# Nanobody mutations against a Planctomycetota helix-turn-helix domain protein

The nanobody covered two neighbouring stretches of a helix-turn-helix domain protein from Planctomycetota. In each, a helix ran into a loop, presenting nonpolar side chains, charged groups and exposed backbone.

Target sequence: MPKLSQYLTIKEAAEYLGVSQNTLRNWGRDQKIPMHRNPINGYRLFRKSDLDEILNATGQPVTAKYGTKPR

Starting nanobody: QVQLQESGGGLVQPGGSLRLSCAASGFTSSPAAMGWFRQAPGKEREFVAASNLLLGKTNYADSVKGRFTISTDNAKNTVYLQMNSLNSGDTAVYYCAASERIRPGLYLEGAYTYWGQGTQVTVSS

Modelled complex:
């Protein structure tokens, strides 16, 4: 099941994260975020699920409340 | 090469405050994430606080929310942990952690590549 709609170009990813394209290129160059290359033309691609995880990377730890209920 | 040095630990009375510092050096560029973990004797190391330095977002373990504040000085690659309203449950060795890359789950130890040696915080009654 190909997921081509899950990848964003540098322009789309920068808009999605709210940063400049140069900022995003620098983050990819410095390996601060995951980056992929289109296997045909070599252009930068960013998986949308990876960008979502970066946006929410500080997410809350799962508490025992949901994993140990009920009593 | 990359080194994290914690400071500011010590002995404090219940209800007191401490400010921990963690200075990062040796990165080829600035770190993308920094966080604090702690380990009490006989317990597993647990998450305290994290900062996503790329997006300026922070988060805290439930046990320290409202009492602890993580902050950063990006020009100095330094992270701080202000700890207020301390109680005996906060006694632990506090570790600074950092990574050049953002990974999902900054509350998880596996998100961080580099670790400091730890600083002891003791809250005695």
């Amino acid at each position: 099941m190909p997921k081509l709609s899950q990848y964003l170009t540098i322009k789309e990813a920068a808009e999605y994260l709210g940063v400049s394209q140069n900022t995003l290129r620098n983050w990819g160059r410095d390996q601060k975020i995951p980056m992929h290359r289109n296997p045909i033309n070599g252009y930068r691609l960013f998986r949308k699920s990876d960008l979502d995880e970066i946006l929410n990377a500080t997410g809350q730890p799962v508490t025992a409340k949901y994993g140990t209920k009920p009593r | 090469q990359v080194q994290l040095q914690e400071s500011g630990g010590g002995l404090v009375q219940p209800g007191g405050s401490l400010r921990l510092s963690c200075a990062a050096s040796g990165f080829t560029s600035s770190p993308a994430a920094m966080g604090w973990f702690r380990q009490a004797p006989g317990k597993e190391r647990e998450f305290v606080a994290a900062s996503n330095l790329l997006l300026g977002k922070t988060n805290y373990a439930d046990s320290v929310k409202g009492r602890f504040t993580i902050s950063t000085d990006n020009a100095k690659n330094t992270v701080y942990l202000q700890m207020n309203s301390l109680n005996s449950g906060d006694t632990a060795v506090y570790y600074c952690a950092a990574s050049e890359r953002i990974r999902p789950g900054l509350y998880l130890e596996g998100a961080y590549t580099y670790w400091g040696q730890g600083t002891q915080v003791t809250v005695s009654s």

Residues are numbered sequentially along each chain, not by an antibody scheme. One target stretch included Trp27 and Lys32, and the other ran from Glu53 to Pro61. All structures and binding outcomes here were computed, not measured. Each step mutated the working design, the best nanobody up to that point, and was compared with it.

## Step 1: E100G

E100G in CDR3 gave a large predicted gain and was carried forward. Glu100 had only grazed target Gln31 and Lys32, and glycine did the same, so the contacts did not explain the gain. Removing the side chain may have relieved crowding or let the loop bend more favorably.

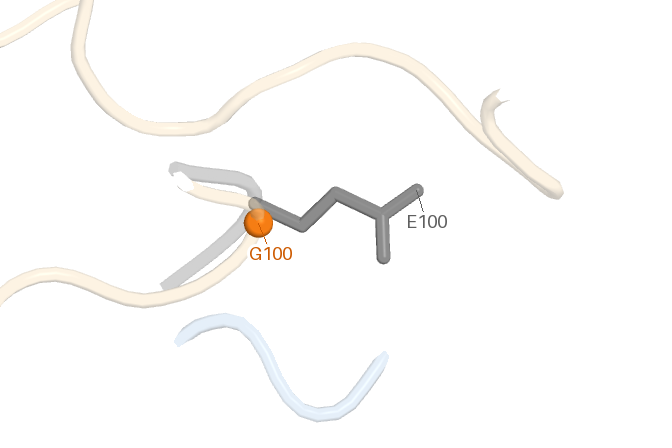
E100G, with no target residue near enough to draw; close-ups show old side chains in gray, new ones in orange and target residues in blue. The close-ups each come from a single predicted structure, whose polar contacts are dashed; the text counts only contacts that most of the models share.

## Step 2: I102L

Predicted affinity was essentially unchanged by I102L, which was set aside. Like isoleucine, leucine at this CDR3 position formed a backbone hydrogen bond with target Lys32 and rested against target Ile54. It also reached target Ala57, but binder Arg101 lost its packing against Lys32, perhaps an even trade.

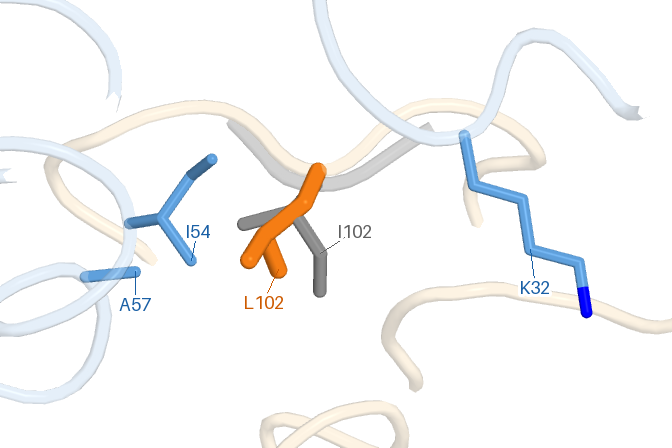
I102L with target Lys32, Ile54 and Ala57.

## Step 3: N59T/R103H/Y107R

N59T/R103H/Y107R left predicted affinity about level and was not kept. In CDR2, threonine preserved Asn59's packing and hydrogen bond to the backbone of target Thr58. In CDR3, position 103 remained marginal to target Ala57. Tyr107 had lain along target Gly59, Gln60 and Pro61, whereas arginine only brushed target Thr58, a residue against which binder Leu106 no longer packed. The contacts did not show why these losses were tolerated.

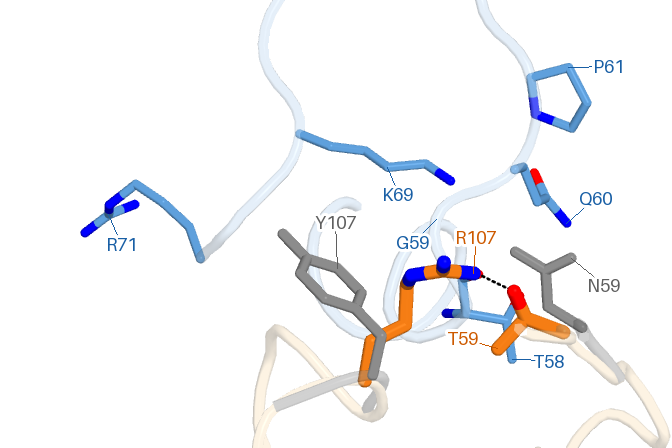
Y107R and N59T with target Thr58, Gly59, Gln60, Pro61, Lys69 and Arg71.

## Step 4: A32S/K57E/I102L

Predicted affinity increased with A32S/K57E/I102L, and all three joined the working design. Serine in CDR1 touched target Lys32 more lightly than alanine had. In CDR2, Glu57 gave up Lys57's hydrogen bond to the backbone of target Leu55. Leu102 repeated the trade seen in step 2. Because I102L alone had been neutral, the gain probably involved A32S, K57E or the combination, though no contact clearly accounted for it.

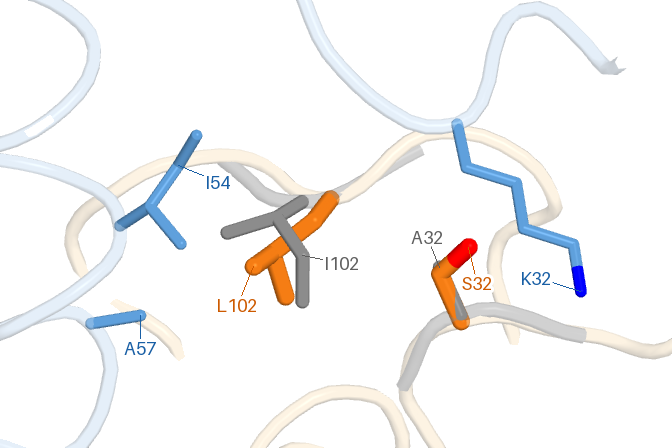
I102L and A32S with target Lys32, Ile54 and Ala57.

## Step 5: N52A/N59Q

A large predicted loss followed N52A/N59Q in CDR2, and the pair was dropped. Asn52 and Asn59 had hydrogen-bonded to the backbone of target Ile54 and Thr58, respectively. The variant could not be placed reliably on the target. Alanine cannot make such a side-chain bond and glutamine extends the amide's reach, but their effects were not separated.

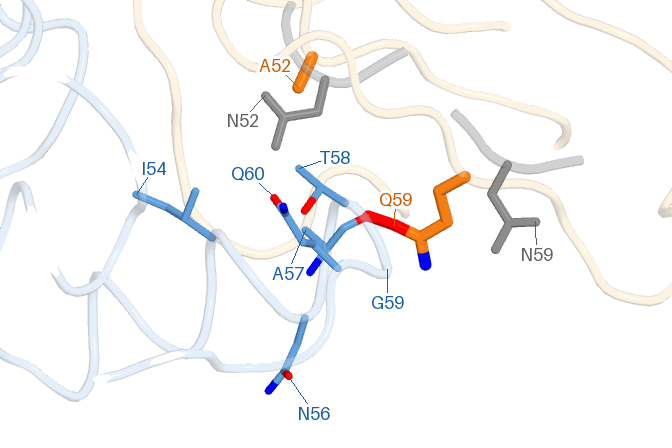
N59Q and N52A with target Ile54 and Asn56 through Gln60.

## Step 6: Y107F

Y107F decreased predicted affinity, so tyrosine stayed. Phenylalanine lay against the same target residues, Gly59, Gln60 and Pro61. The missing hydroxyl evidently mattered in this setting, although the contacts did not reveal how.

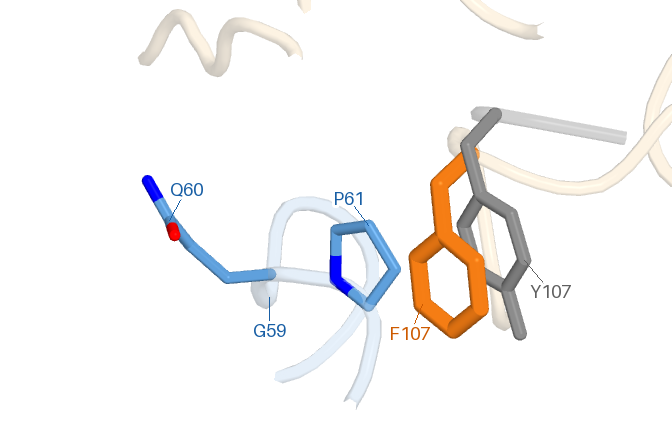
Y107F with target Gly59, Gln60 and Pro61.

## Step 7: E57R/G100E

With E57R/G100E, predicted affinity fell sharply, and neither mutation was retained. Glu57 had been at the fringe of target Leu55 and Thr58, and Gly100 at the fringe of target Gln31 and Lys32. No dependable binding mode emerged. The pair reversed a charge in CDR2 and undid step 1, which made the latter a plausible cause.

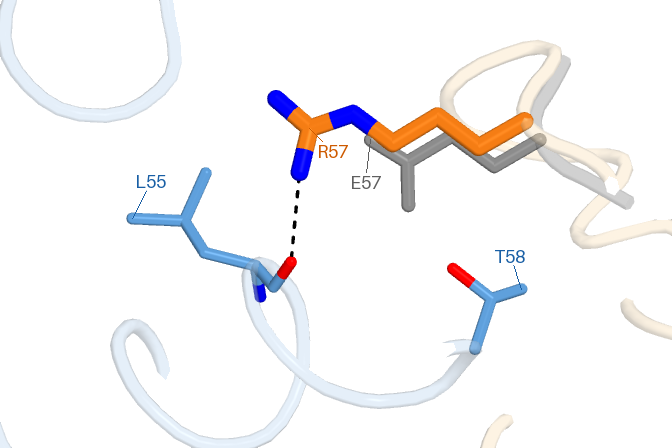
E57R with target Leu55 and Thr58.

## Step 8: S30Y

S30Y in CDR1 produced a predicted loss and was discarded. Tyrosine kept serine's backbone hydrogen bond to target Lys32, exchanged the side-chain bond for packing, and hydrogen-bonded to target Trp27. However, binder Ser29 came away from target Asp30, and framework residues Phe47 and Tyr60 lost their packing and backbone hydrogen bond, respectively, with target Gln60. Accommodating the ring may have shifted the whole nanobody.

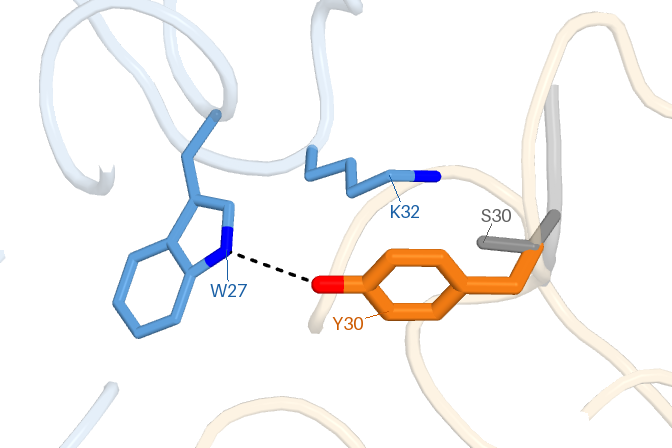
S30Y with target Trp27 and Lys32.

## Step 9: G100E

G100E alone greatly decreased predicted affinity, and glycine was retained. Glutamate only skimmed target Lys32, forming no salt bridge despite the opposite charge, and binder Tyr60 lost its backbone hydrogen bond to target Gln60. The result mirrored step 1 and suggested that position 100 acted through loop shape or fit. This mutation could by itself have accounted for step 7.

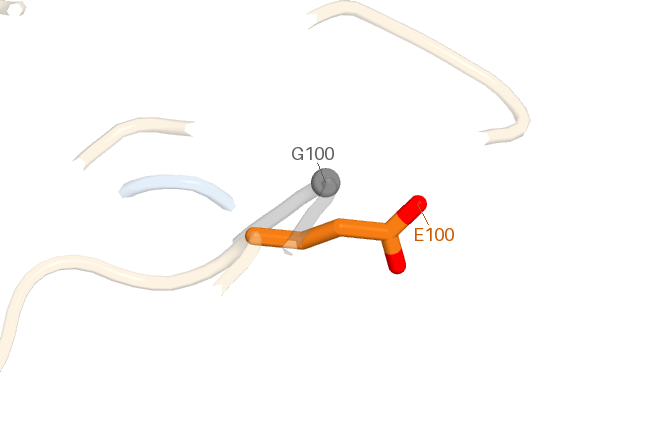
G100E, with no target residue close enough to be drawn.

## Step 10: Y107L

Predicted affinity decreased with Y107L, which was not adopted. Leucine covered target Gly59 to Pro61, as tyrosine had, and added target Thr58, but binder Phe47 and Tyr60 lost their hold on target Gln60. Together with Y107F, this suggested that nonpolar contact alone did not reproduce tyrosine's contribution.

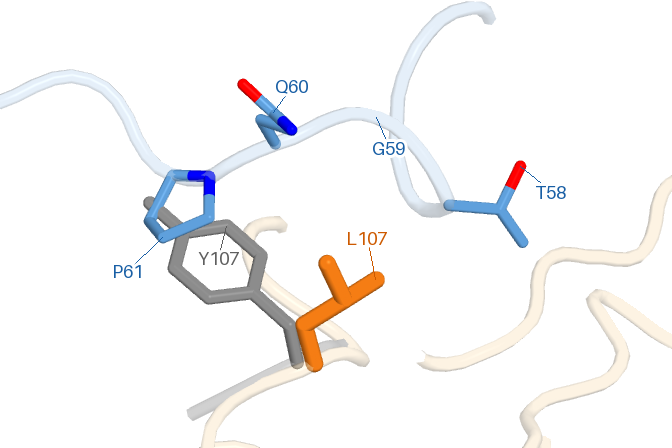
Y107L with target Thr58, Gly59, Gln60 and Pro61.

## Step 11: S30G/N59G

S30G/N59G brought a predicted gain and entered the working design. The glycines gave up the hydrogen bonds that Ser30 had made to target Lys32 and Asn59 to target Thr58, keeping only slight contact. Binder Ser29 gained a backbone hydrogen bond to Lys32, while binder Leu102 left target Ala57. Smaller, more flexible residues may have let the nanobody settle better, but neither mutation could be credited individually.

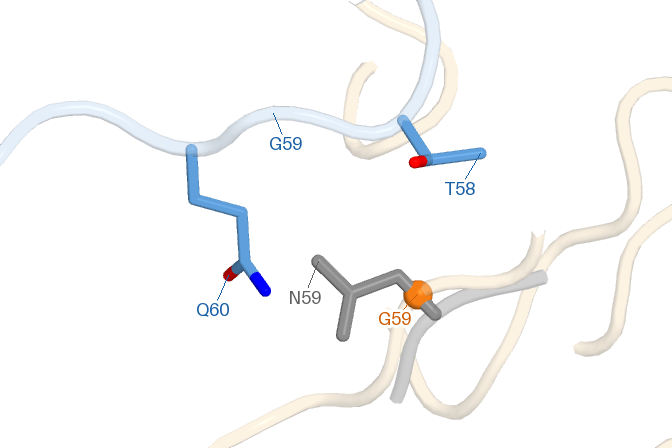
N59G with target Thr58, Gly59 and Gln60.

## Step 12: G56A

G56A made no appreciable difference to predicted affinity and was left out. Neither glycine nor alanine at this CDR2 position touched the target consistently, so the added methyl group probably had little to affect.

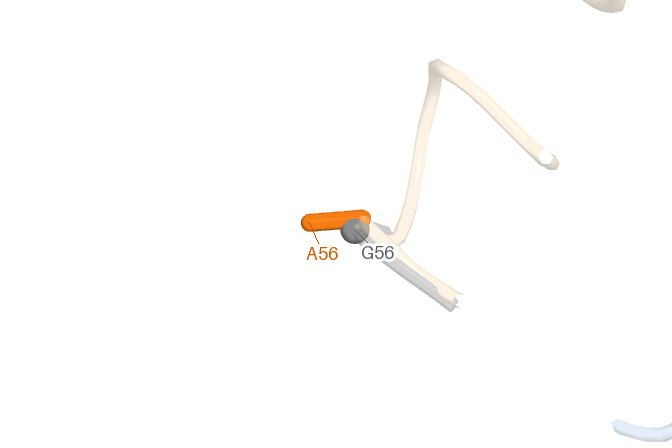
G56A, with no target residue within drawing range.

## Step 13: E57I/G59N/Y107F

E57I/G59N/Y107F caused a steep predicted loss and was rejected. Glu57 had loosely bordered target Ile54 through Thr58, whereas isoleucine grazed only Leu55 and Thr58. Restored Asn59 again bonded to the backbone of target Thr58, and binder Leu102 regained target Ala57. Phe107, however, had no stable contact with the target, and binder Tyr60 lost its bond to target Gln60. Loosening at this end of the site may have outweighed the recovered contacts.

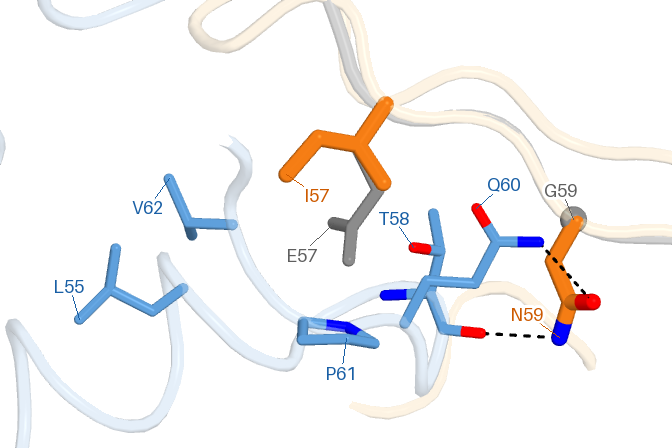
E57I and G59N with target Leu55, Thr58, Gln60, Pro61 and Val62, the old binder superimposed on the new pose.

## Step 14: S32D/G100Q/R101F

Predicted affinity dropped greatly with S32D/G100Q/R101F, and the working design stood. All three original residues had lightly touched target Lys32, with Arg101 also near target Gln31. The variant's position on the target was uncertain. A side chain at position 100 may again have been unfavorable, but the new aspartate or phenylalanine could also have contributed.

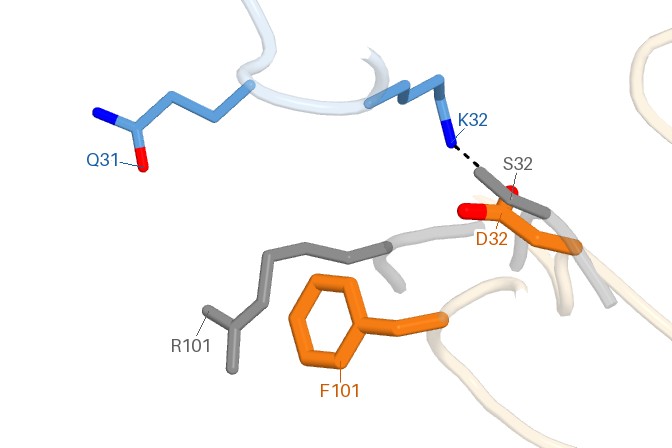
R101F and S32D with target Gln31 and Lys32.

## Step 15: R101H/G105I

R101H/G105I in CDR3 led to a large predicted loss and was not carried forward. Arg101 had been peripheral to target Gln31 and Lys32, while Gly105 had formed a backbone hydrogen bond with target Ala57. No trustworthy complex was obtained. Branched isoleucine may have obstructed that close backbone approach, although it was not tested alone.

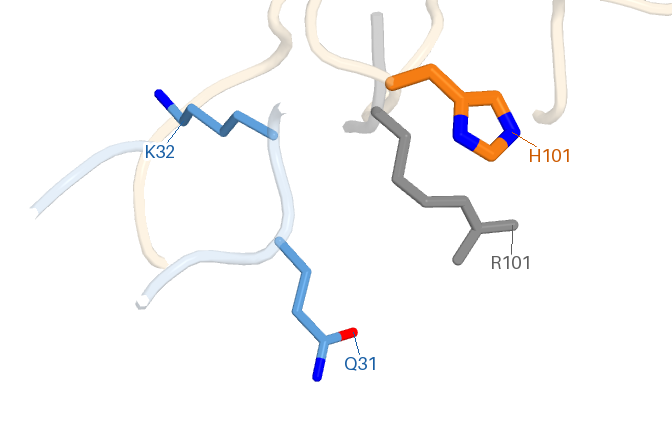
R101H with target Gln31 and Lys32, the variant superimposed on the earlier design's pose.

## Step 16: L54Y/T58N/P104D

L54Y/T58N/P104D sharply decreased predicted affinity and was abandoned. In CDR2, Leu54 had nestled against target Trp27 and Lys32, and the binder's Thr58 had just touched the target's Thr58. In CDR3, Pro104 had rested on target Glu53. The variant had no reliable placement, leaving the cause open. Tyrosine may have been too bulky, or aspartate may have been repelled by Glu53 while removing proline's rigidity.

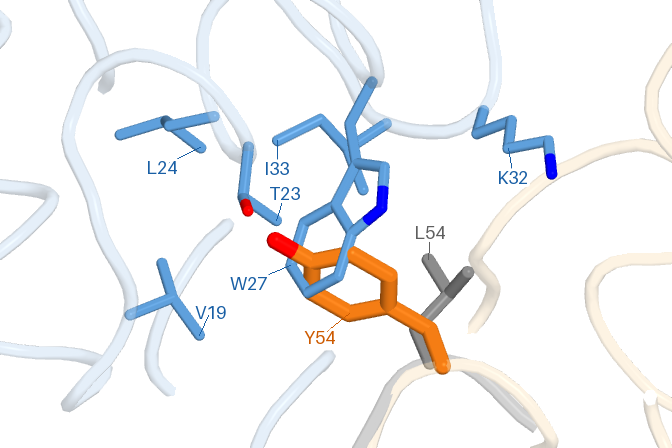
L54Y with target Val19, Thr23, Leu24, Trp27, Lys32 and Ile33, the variant superimposed on the earlier design's pose.

## Step 17: L102Y

A large predicted loss resulted from L102Y, so leucine remained. Leu102 had bridged the two target stretches, bonding through its backbone to Lys32 and packing against Ile54. With tyrosine, the binding mode was unresolved. Since isoleucine and leucine had performed alike, the site probably suited an aliphatic side chain but not a larger, polar-tipped ring.

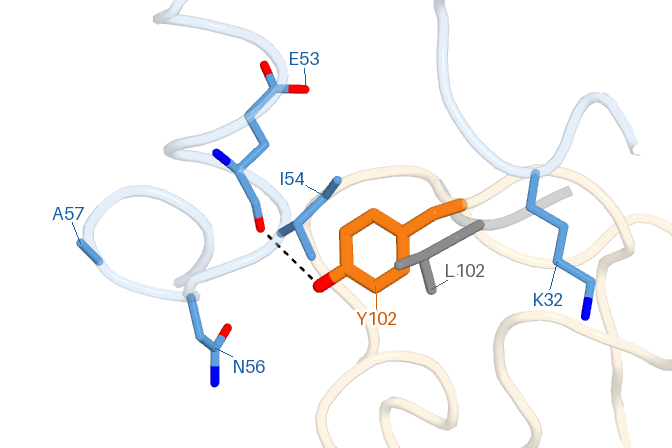
L102Y with target Lys32, Glu53, Ile54, Asn56 and Ala57.

## Step 18: R101S/G105A

Predicted affinity decreased strongly with R101S/G105A, which was not kept. Ser101 sat more closely against target Lys32 than arginine had, and binder Gly30 gained a backbone hydrogen bond to that lysine. Ala105, however, lost glycine's backbone bond with target Ala57. As in step 15, this pointed to a need for glycine at 105, though both variants also replaced Arg101.

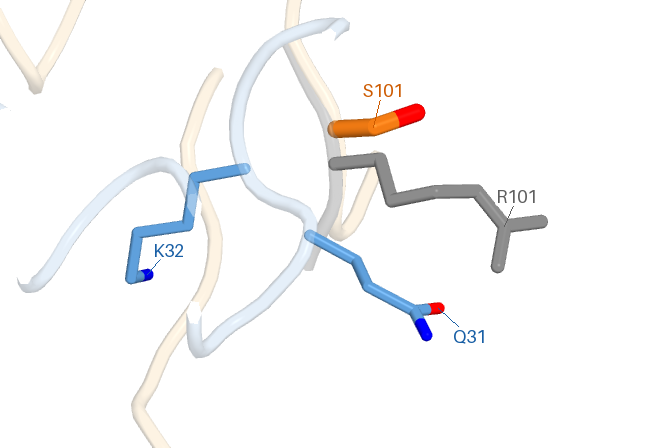
R101S with target Gln31 and Lys32.

## The final design

The best design was that of step 11, carrying S30G/A32S/K57E/N59G/E100G/I102L. It showed a large predicted gain over the starting nanobody, and its interface was modeled with moderate confidence.

Final nanobody: QVQLQESGGGLVQPGGSLRLSCAASGFTSGPSAMGWFRQAPGKEREFVAASNLLLGETGYADSVKGRFTISTDNAKNTVYLQMNSLNSGDTAVYYCAASGRLRPGLYLEGAYTYWGQGTQVTVSS

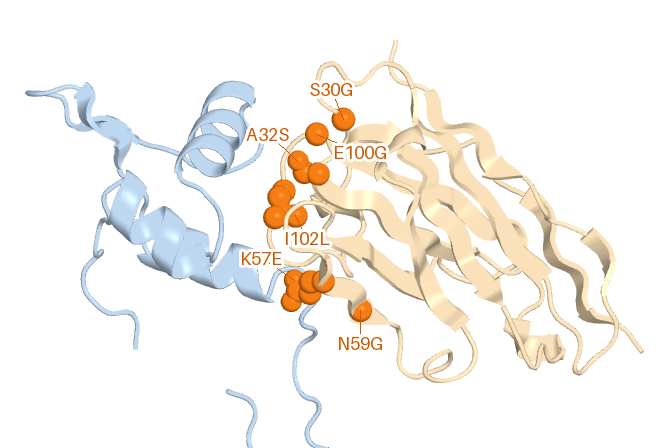
The final complex, with the target in pale blue, the binder in pale orange and side chains that differ from the start as orange spheres.

## What the predictions favor

The predictions favored nonpolar packing combined with hydrogen bonds to the target's backbone. Binder Leu54 and Leu55 covered target Trp27, with Leu55 also reaching target Ile54 and Leu55, and binder Asn52 bonded to the backbone of target Ile54. In CDR3, position 102 suited leucine or isoleucine, Pro104 met target Glu53, and the backbones of Gly105 and Leu106 paired with target Ala57. Tyr107 lay along target Gly59 to Pro61, while framework Phe47 and Tyr60 held target Gln60. Several of these roles rested on modeled contacts rather than single mutations.

Glycine rather than glutamate at binder position 100 was the clearest preference. Glycines at 30 and 59 were favored as a pair, and Ser32 and Glu57 within a set. The predictions argued against tyrosine at 30 or 102, phenylalanine or leucine at 107, and replacing Arg101 and Gly105 together. Added local contacts tended not to improve predicted affinity when they came at the expense of the framework's hold on target Gln60 or the backbone pairing with target Ala57.